User: The target is acyl-coenzyme A thioesterase 13 from Mesangiospermae.

Target sequence: MEKIKTQLEKHNDDDRKVASAIDGLPLRFYEHFVMAGLRVDLIEPGRIVCTLKVPARLLNNNNSLHGGASASLVDCIGSAAIATMGSTTTGVSLEISLSYLDAAYLDEEIEMESKVLRMGRSIAVVNVELRRKDNGKIIVEGRHTKHLAISSKL

Starting minibinder: SEEEKRKALIQFGSHLFDAYIAYLKKHSGGEVSENPKSVRITGPMRDPTDEDIIEFALEELAKVDPEAAEEIRKNPEESFEELEKIIDEN

Predicted complex (target, then binder):
């Protein structure tokens, strides 16, 4: 649990500048660009709750949270919830479904809740909700089916 | 100008967000269903890496501002440092 919290929150410090495989590209630049400022409020097996204050970098041209940024957050937080169950993904997705239900604006706090709905031998299904923290109104609902790596006891 | 460079970097940043879903749609092994309020993509499909997302965004930027895309490709470290400053301003 503490490792997963550390990984989710590490984008808030300077060690992200460790050299990457591509010259001049910071390690995990896109992940940092999406997740910087995220705070973990709750972590337990199969469930994570995070808060993010919507920063200007995540806004679309209409000054609301970009749908693609929402999709990336769903992927990141969903994968973290799978990790709390002791599994890792293979980097293969089997299904993603996103519903964009409302807007979020600059400086609004959003609450992001990820729940593992099913853990099979080779697949996991996770649901992620992004909500306005002040009134609980859902902004985005995502469902993601991901392929799992086989655990090894070597 | 510095203002034109800043605007190009913000546009590049916007293309980064389009890239995750666009990559999955392009590499979908199944079906894509999309409307303004929802998207559903079935696999199997390989998740994009950071490099995949960055390359997609540069290709999209080049369609509307090829000089800006070339500047980012020629000076990647400076460009990403400046984009990080934009992040830190928030």
């Amino acid at each position: 649990m503490e490792k997963i919290k550390t990984q989710l929150e590490k984008h808030n410090d300077d060690d992200r500048k460790v050299a990457s495989a591509i010259d001049g590209l910071p390690l995990r630049f896109y992940e940092h660009f999406v997740m910087a400022g995220l705070r973990v409020d709750l972590i337990e097996p199969g469930r994570i709750v995070c808060t993010l204050k919507v920063p200007a970098r995540l806004l679309n041209n209409n000054n609301s949270l970009h749908g693609g940024a929402s999709a990336s957050l769903v992927d990141c937080i969903g994968s973290a919830a799978i990790a709390t169950m002791g599994s890792t993904t293979t980097g293969v997705s089997l299904e993603i479904s996103l519903s964009y239900l409302d807007a979020a604006y600059l400086d609004e706090e959003i609450e992001m809740e990820s729940k593992v709905l099913r853990m099979g031998r080779s697949i996991a299904v996770v649901n992620v909700e992004l909500r306005r923290k002040d009134n609980g109104k859902i902004i985005v609902e995502g469902r993601h089916t991901k392929h799992l790596a086989i655990s090894s006891k070597l | 100008s510095e203002e034109e460079k800043r605007k190009a970097l913000i546009q590049f940043g916007s293309h980064l967000f389009d890239a995750y879903i666009a990559y999955l749609k392009k590499h979908s092994g199944g079906e894509v269903s999309e409307n303004p309020k929802s998207v559903r993509i079935t696999g199997p499909m390989r998740d994009p890496t950071d490099e995949d997302i960055i390359e997609f965004a540069l290709e999209e930027l080049a369609k509307v501002d090829p000089e800006a895309a070339e500047e980012i490709r020629k000076n990647p470290e400076e460009s990403f440092e400046e984009l990080e400053k934009i992040i830190d301003e928030n």

Expert: Every structure and outcome here comes from computation rather than measurement.

User: What does Y20K+E77K do to the binder?

Expert: Tyr20 lies against target Ala71, Asp75 and Ile96; Glu77 grazes target Gly24. Predicted binding is stronger, making this mutant the baseline. Lys20 forms a salt bridge with Asp75, and Lys77 rests on Gly24. Pairing the target's acid may help, though neither swap is tested alone.

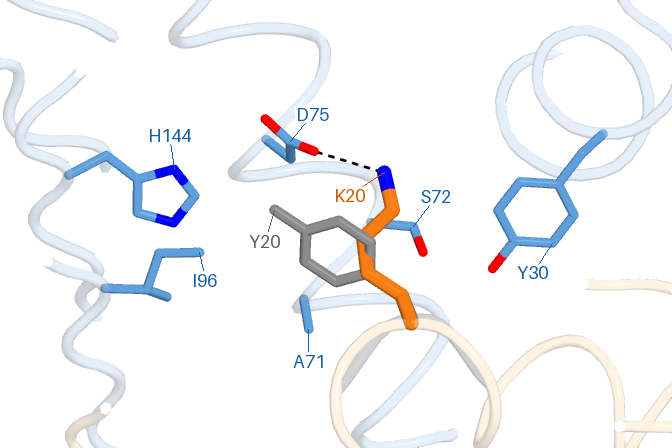
Y20K near target Ala71, Asp75 and Ile96, with the old side chain gray, the new orange and target residues blue. Here and below, any dashes link polar atoms that lie close in one sampled model; the text follows the consensus of the predictions, so the two can differ.

User: And L16Q+F17Y+D50N?

Expert: Leu16 and Phe17 cover target Tyr30 and Phe33; Asp50 hydrogen-bonds to the target backbone at Phe29 and Tyr30. The mutant is predicted to bind far worse. Gln16 shifts to Phe29, Tyr17 leaves Tyr30, and Asn50 loses those bonds. Added polarity on the aromatic patch and lost anchoring may both hurt.

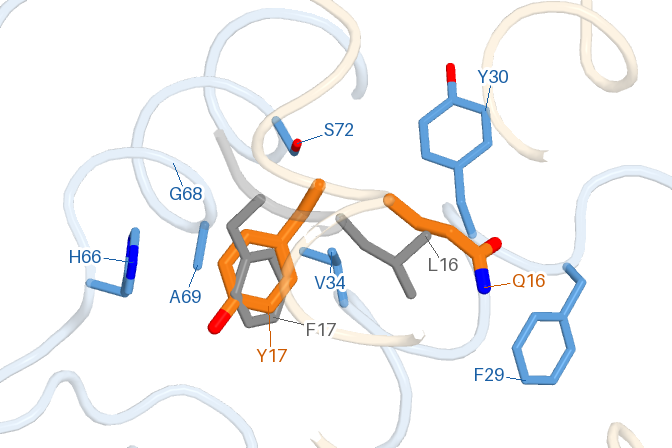
L16Q+F17Y beside target Phe29, Tyr30 and His66.

User: What about K37G+V39I+N90S?

Expert: Lys37 and Val39 pair with target Tyr100 and Leu98, backbone to backbone; Asn90 skims target Arg57. Predicted binding is essentially unchanged, so the baseline stays. Both pairings survive, presumably because they depend little on side chains.

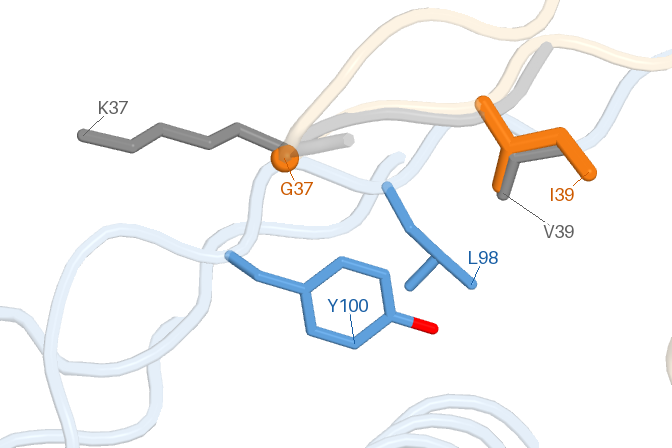
K37G+V39I alongside target Leu98 and Tyr100.

User: How does F17L+K20Y+V39L fare?

Expert: Phe17 nestles among target Phe33, His66 and Ala69, Lys20 bridges to target Asp75, and Val39 pairs with target Leu98. This mutant scores above the baseline and replaces it. Leu17 keeps most contacts and Leu39 its pairing. The restored Tyr20 hydrogen-bonds to Asp75 and meets target Tyr30, Ala71 and Ser72. That mix of bonding and packing may help, but its contribution isn't isolated.

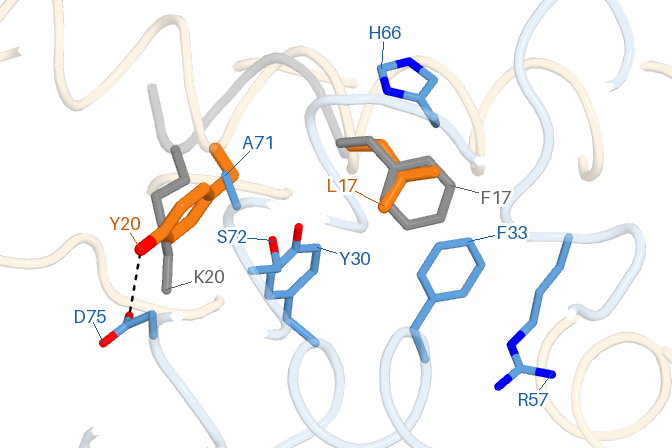
F17L+K20Y among target Tyr30, Phe33 and Asp75.

User: What happens with I21Q+L39I+E51D?

Expert: Ile21 touches target Gly68 and Ala71, Leu39 pairs with target Leu98, and Glu51 meets target Ile22. The swaps are expected to reduce affinity. Gln21 gains a hydrogen bond to target Tyr100 and Ile39 stays paired, but Asp51 disengages and binder Leu16 and Tyr20 lose aromatic contacts, perhaps outweighing the gain.

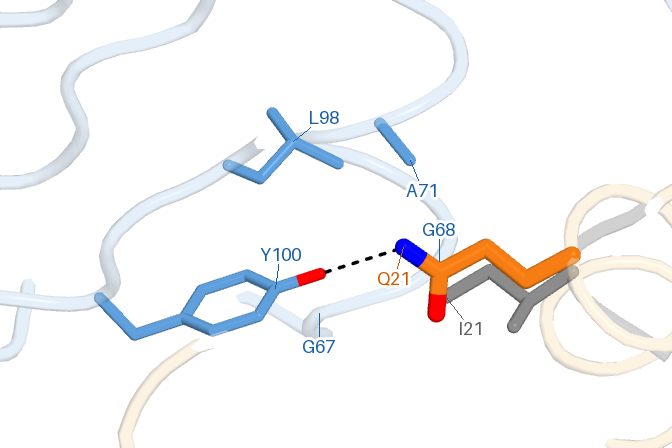
I21Q near target Gly68, Ala71 and Tyr100.

User: And Y20H+T42F+I53S?

Expert: Tyr20 bonds to target Asp75 and, like Ile53, contacts target Tyr30; Thr42 brushes target Glu95. Predicted binding is weaker. Phe42 leans on Glu95, but His20 bonds to target Ser72 instead, and Ser53 loses contact. Uncovering Tyr30 and leaving Asp75 unpartnered are plausible costs.

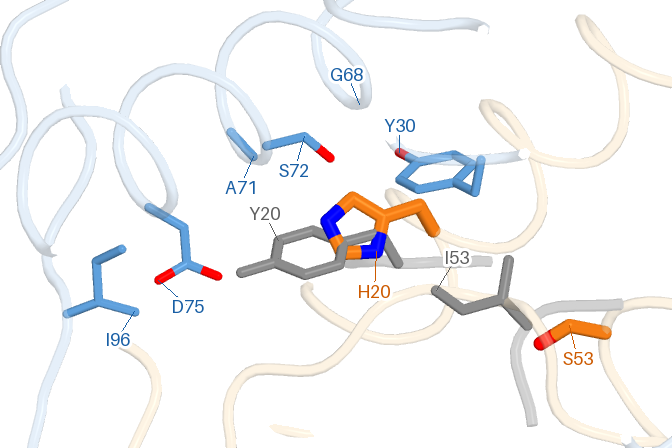
Y20H+I53S around target Tyr30, Ser72 and Asp75.

User: What about D18Q+I21W+T42W?

Expert: Asp18 hydrogen-bonds to target His66, Ile21 covers target Gly68 and Ala71, and Thr42 grazes target Glu95. This mutant scores far below the baseline. Gln18 keeps the bond and Trp42 meets Glu95, but Trp21 makes little contact, suggesting it is too bulky for that site.

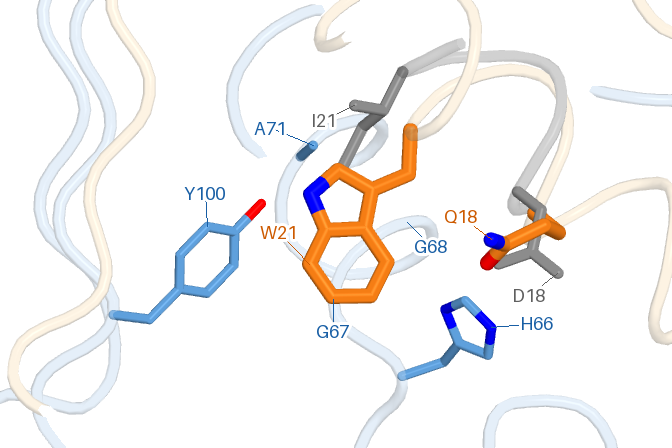
D18Q+I21W beside target His66, Gly68 and Ala71.

User: How about S38L+I53F+F80Y?

Expert: Ser38 skims the target strand, Ile53 touches target Tyr30, and Phe80 covers target Leu25 and Phe29. The combination is predicted to impair binding. Leu38 reaches target Ser99 and Phe53 retains Tyr30, but Tyr80 leaves Phe29, possibly because its hydroxyl suits that greasy patch poorly.

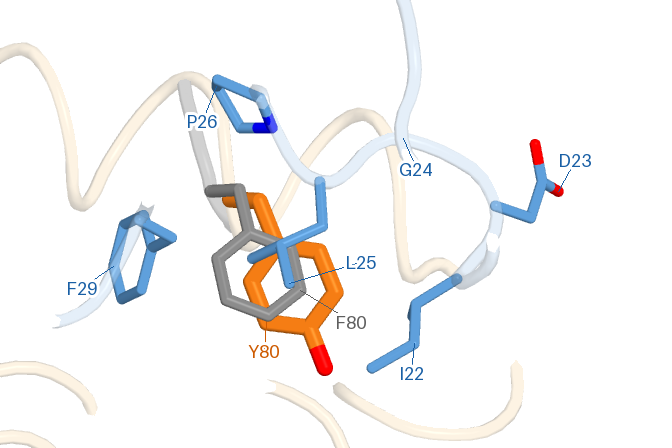
F80Y near target Gly24, Leu25 and Phe29.

User: And D18N+F80M+E84D?

Expert: Asp18 bonds to target His66, Phe80 covers target Leu25 and Phe29, and Glu84 touches target Pro26. The mutant is predicted to bind worse. Asn18 and Met80 preserve those contacts, Met80 adds Pro26, and Asp84 switches to a hydrogen bond with target His32. The contacts don't explain the decline.

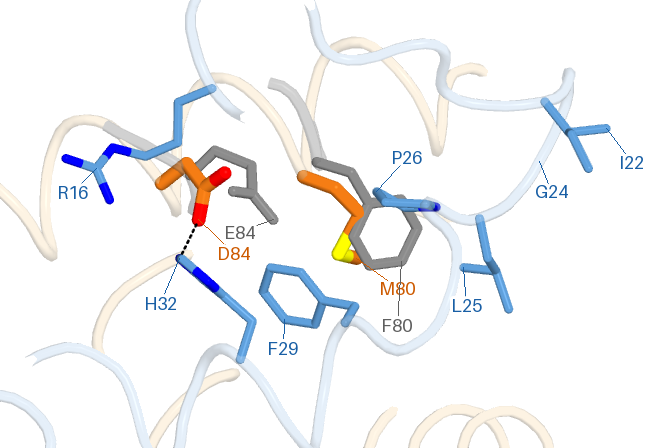
F80M+E84D by target Pro26, Phe29 and His32.

User: What does L16S+R40F do?

Expert: Leu16 sits against target Phe29, Tyr30 and Phe33; Arg40 forms a salt bridge with target Glu95. Predicted binding is far weaker, and the binder cannot be placed reliably. Removing a hydrophobic anchor and a charge pair together probably costs too much.

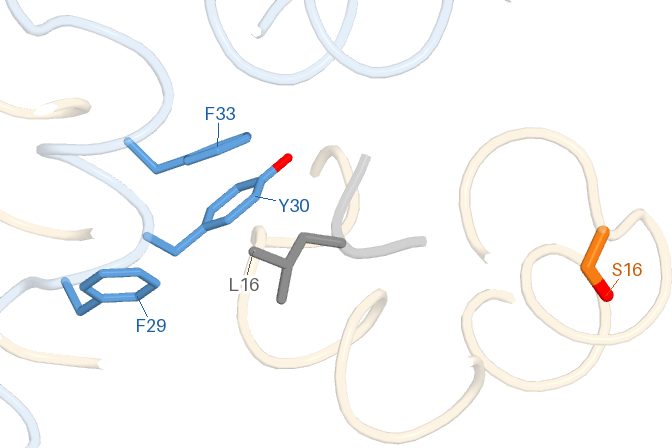
L16S, overlaid on the baseline's pose, beside target Phe29, Tyr30 and Phe33.

User: What about L17P+L39V+R40K?

Expert: Leu17's target partners include Tyr30, Phe33 and Leu58; Leu39 pairs with target Leu98, and Arg40 with target Glu95. The mutant scores about level with the baseline, which stays. Pro17 gives up Tyr30 and Leu58, but Val39 stays paired and Lys40 keeps the salt bridge, apparently preserving enough.

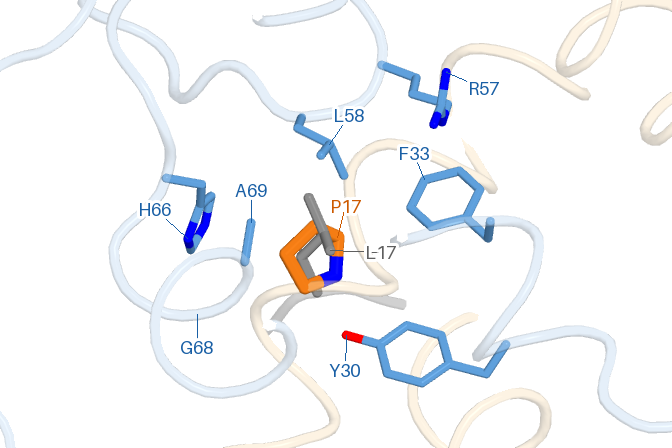
L17P among target Tyr30, Phe33 and Leu58.

User: And K37L+I87W+N90I?

Expert: Lys37 pairs with target Tyr100, Ile87 contacts target Phe29, His32, Phe33 and Arg57, and Asn90 hydrogen-bonds with that arginine. These swaps are expected to reduce affinity. Leu37 stays paired, but Trp87 loses His32 and Ile90 the bond, suggesting a looser fit at the binder's end.

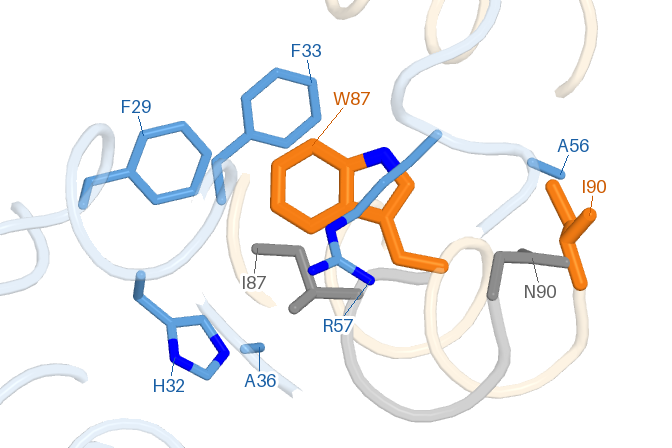
I87W+N90I near target His32, Phe33 and Arg57.

User: How does L17P+E31S+F80M fare?

Expert: Leu17 occupies the site around target Phe33 and His66, Glu31 has no stable partner, and Phe80 covers target Leu25 and Phe29. The mutant is predicted to bind better and becomes the baseline. Pro17 holds a smaller part of that site, Ser31 stays off the interface, and Met80 adds target Pro26. Flexible methionine may fit well, but L17P and F80M each appear earlier without a gain, so no single swap earns the credit.

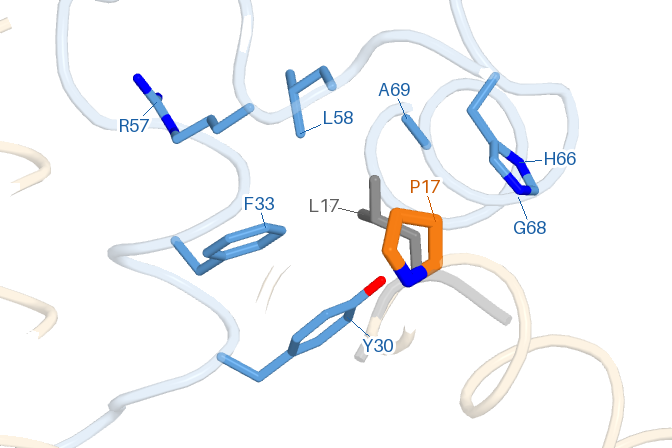
L17P beside target Phe33, His66 and Ala69.

User: What happens with P17S+I21H+S38M?

Expert: Pro17 touches target Phe33, His66, Gly68 and Ala69, Ile21 shares Gly68, and Ser38 skims the target strand. Predicted binding is much weaker. Ser17 gains hydrogen bonds but abandons Phe33, His21 adds target Ala71, and Met38 stays peripheral. Binder Asp18 also loses its His66 bond. This face of the binder helix seems to prefer nonpolar residues.

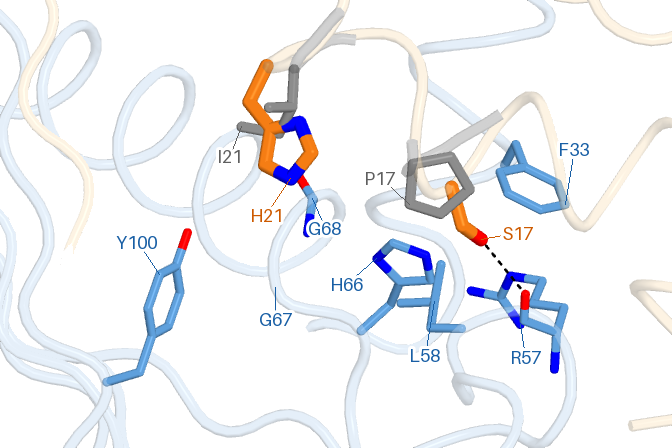
P17S+I21H near target Phe33, His66 and Gly68.

User: How about P44W+I53W+D88Q?

Expert: Pro44 brushes target Val92 and Leu94, Ile53 meets target Tyr30, and Asp88 hydrogen-bonds to target His32. The swaps are predicted to impair binding greatly. Trp44 gains packing and Trp53 keeps Tyr30, but Gln88 loses its bond, as does binder Asp47 with target Ser93. The added bulk may disturb nearby contacts.

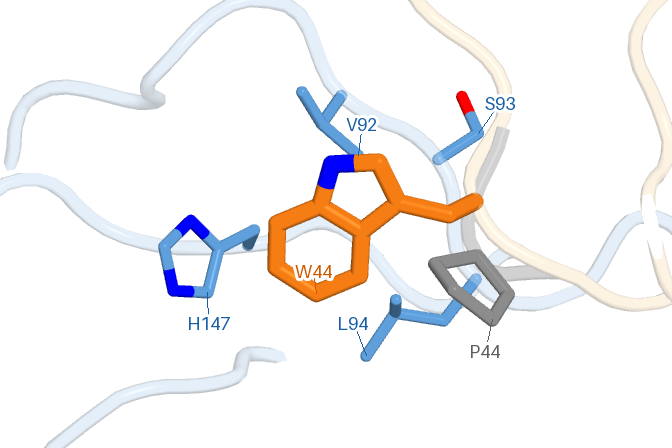
P44W against target Val92, Leu94 and His147.

User: And R40Q+I41L+K77N?

Expert: Arg40 bridges to target Glu95, Ile41 pairs with target Ile96, and Lys77 touches target Gly24. The mutant scores far below the baseline, with no trustworthy arrangement to inspect. Losing the charge at 40 is a plausible cause: both mutants lacking it fare badly, while the one with lysine holds level. All carry other swaps, however.

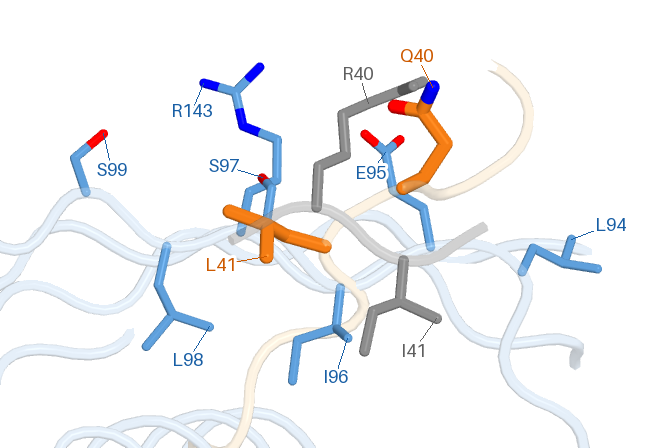
R40Q+I41L, overlaid on the baseline's pose, along target Glu95, Ile96 and Ser97.

User: Which design ranks highest, and what does this target want?

Expert: The best carries F17P+E31S+V39L+E77K+F80M and is predicted to bind far better than the start, with a confidently modelled interface.

Its sequence: SEEEKRKALIQFGSHLPDAYIAYLKKHSGGSVSENPKSLRITGPMRDPTDEDIIEFALEELAKVDPEAAEEIRKNPKESMEELEKIIDEN

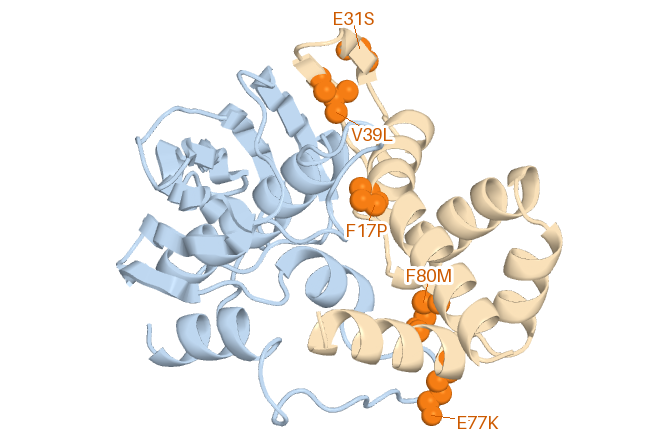
The final complex, with the target pale blue, the binder pale orange and side chains differing from the start as orange spheres.

The predictions favor nonpolar coverage of target Leu25, Phe29, Tyr30 and Phe33, supplied by binder Leu16, Pro17, Ile53, Ile54, Met80 and Ile87. Leucine also serves at 17, and isoleucine suits 21, against target Gly68.

Binder positions 37 to 47 run along the target strand through backbone hydrogen bonds, with an aliphatic residue at 39 and a positive charge at 40 facing target Glu95. The favored polar anchors are Tyr20 to target Asp75, Asp18 to target His66, Asp47 to target Ser93 and Lys146, and Asp50 to the target backbone at Phe29 and Tyr30.

Because every mutant combines swaps, the warnings are inferences: avoid polar side chains at binder positions 16, 17 and 21, neutral ones at 40 and 50, and tryptophan at 21, 44, 53 or 87.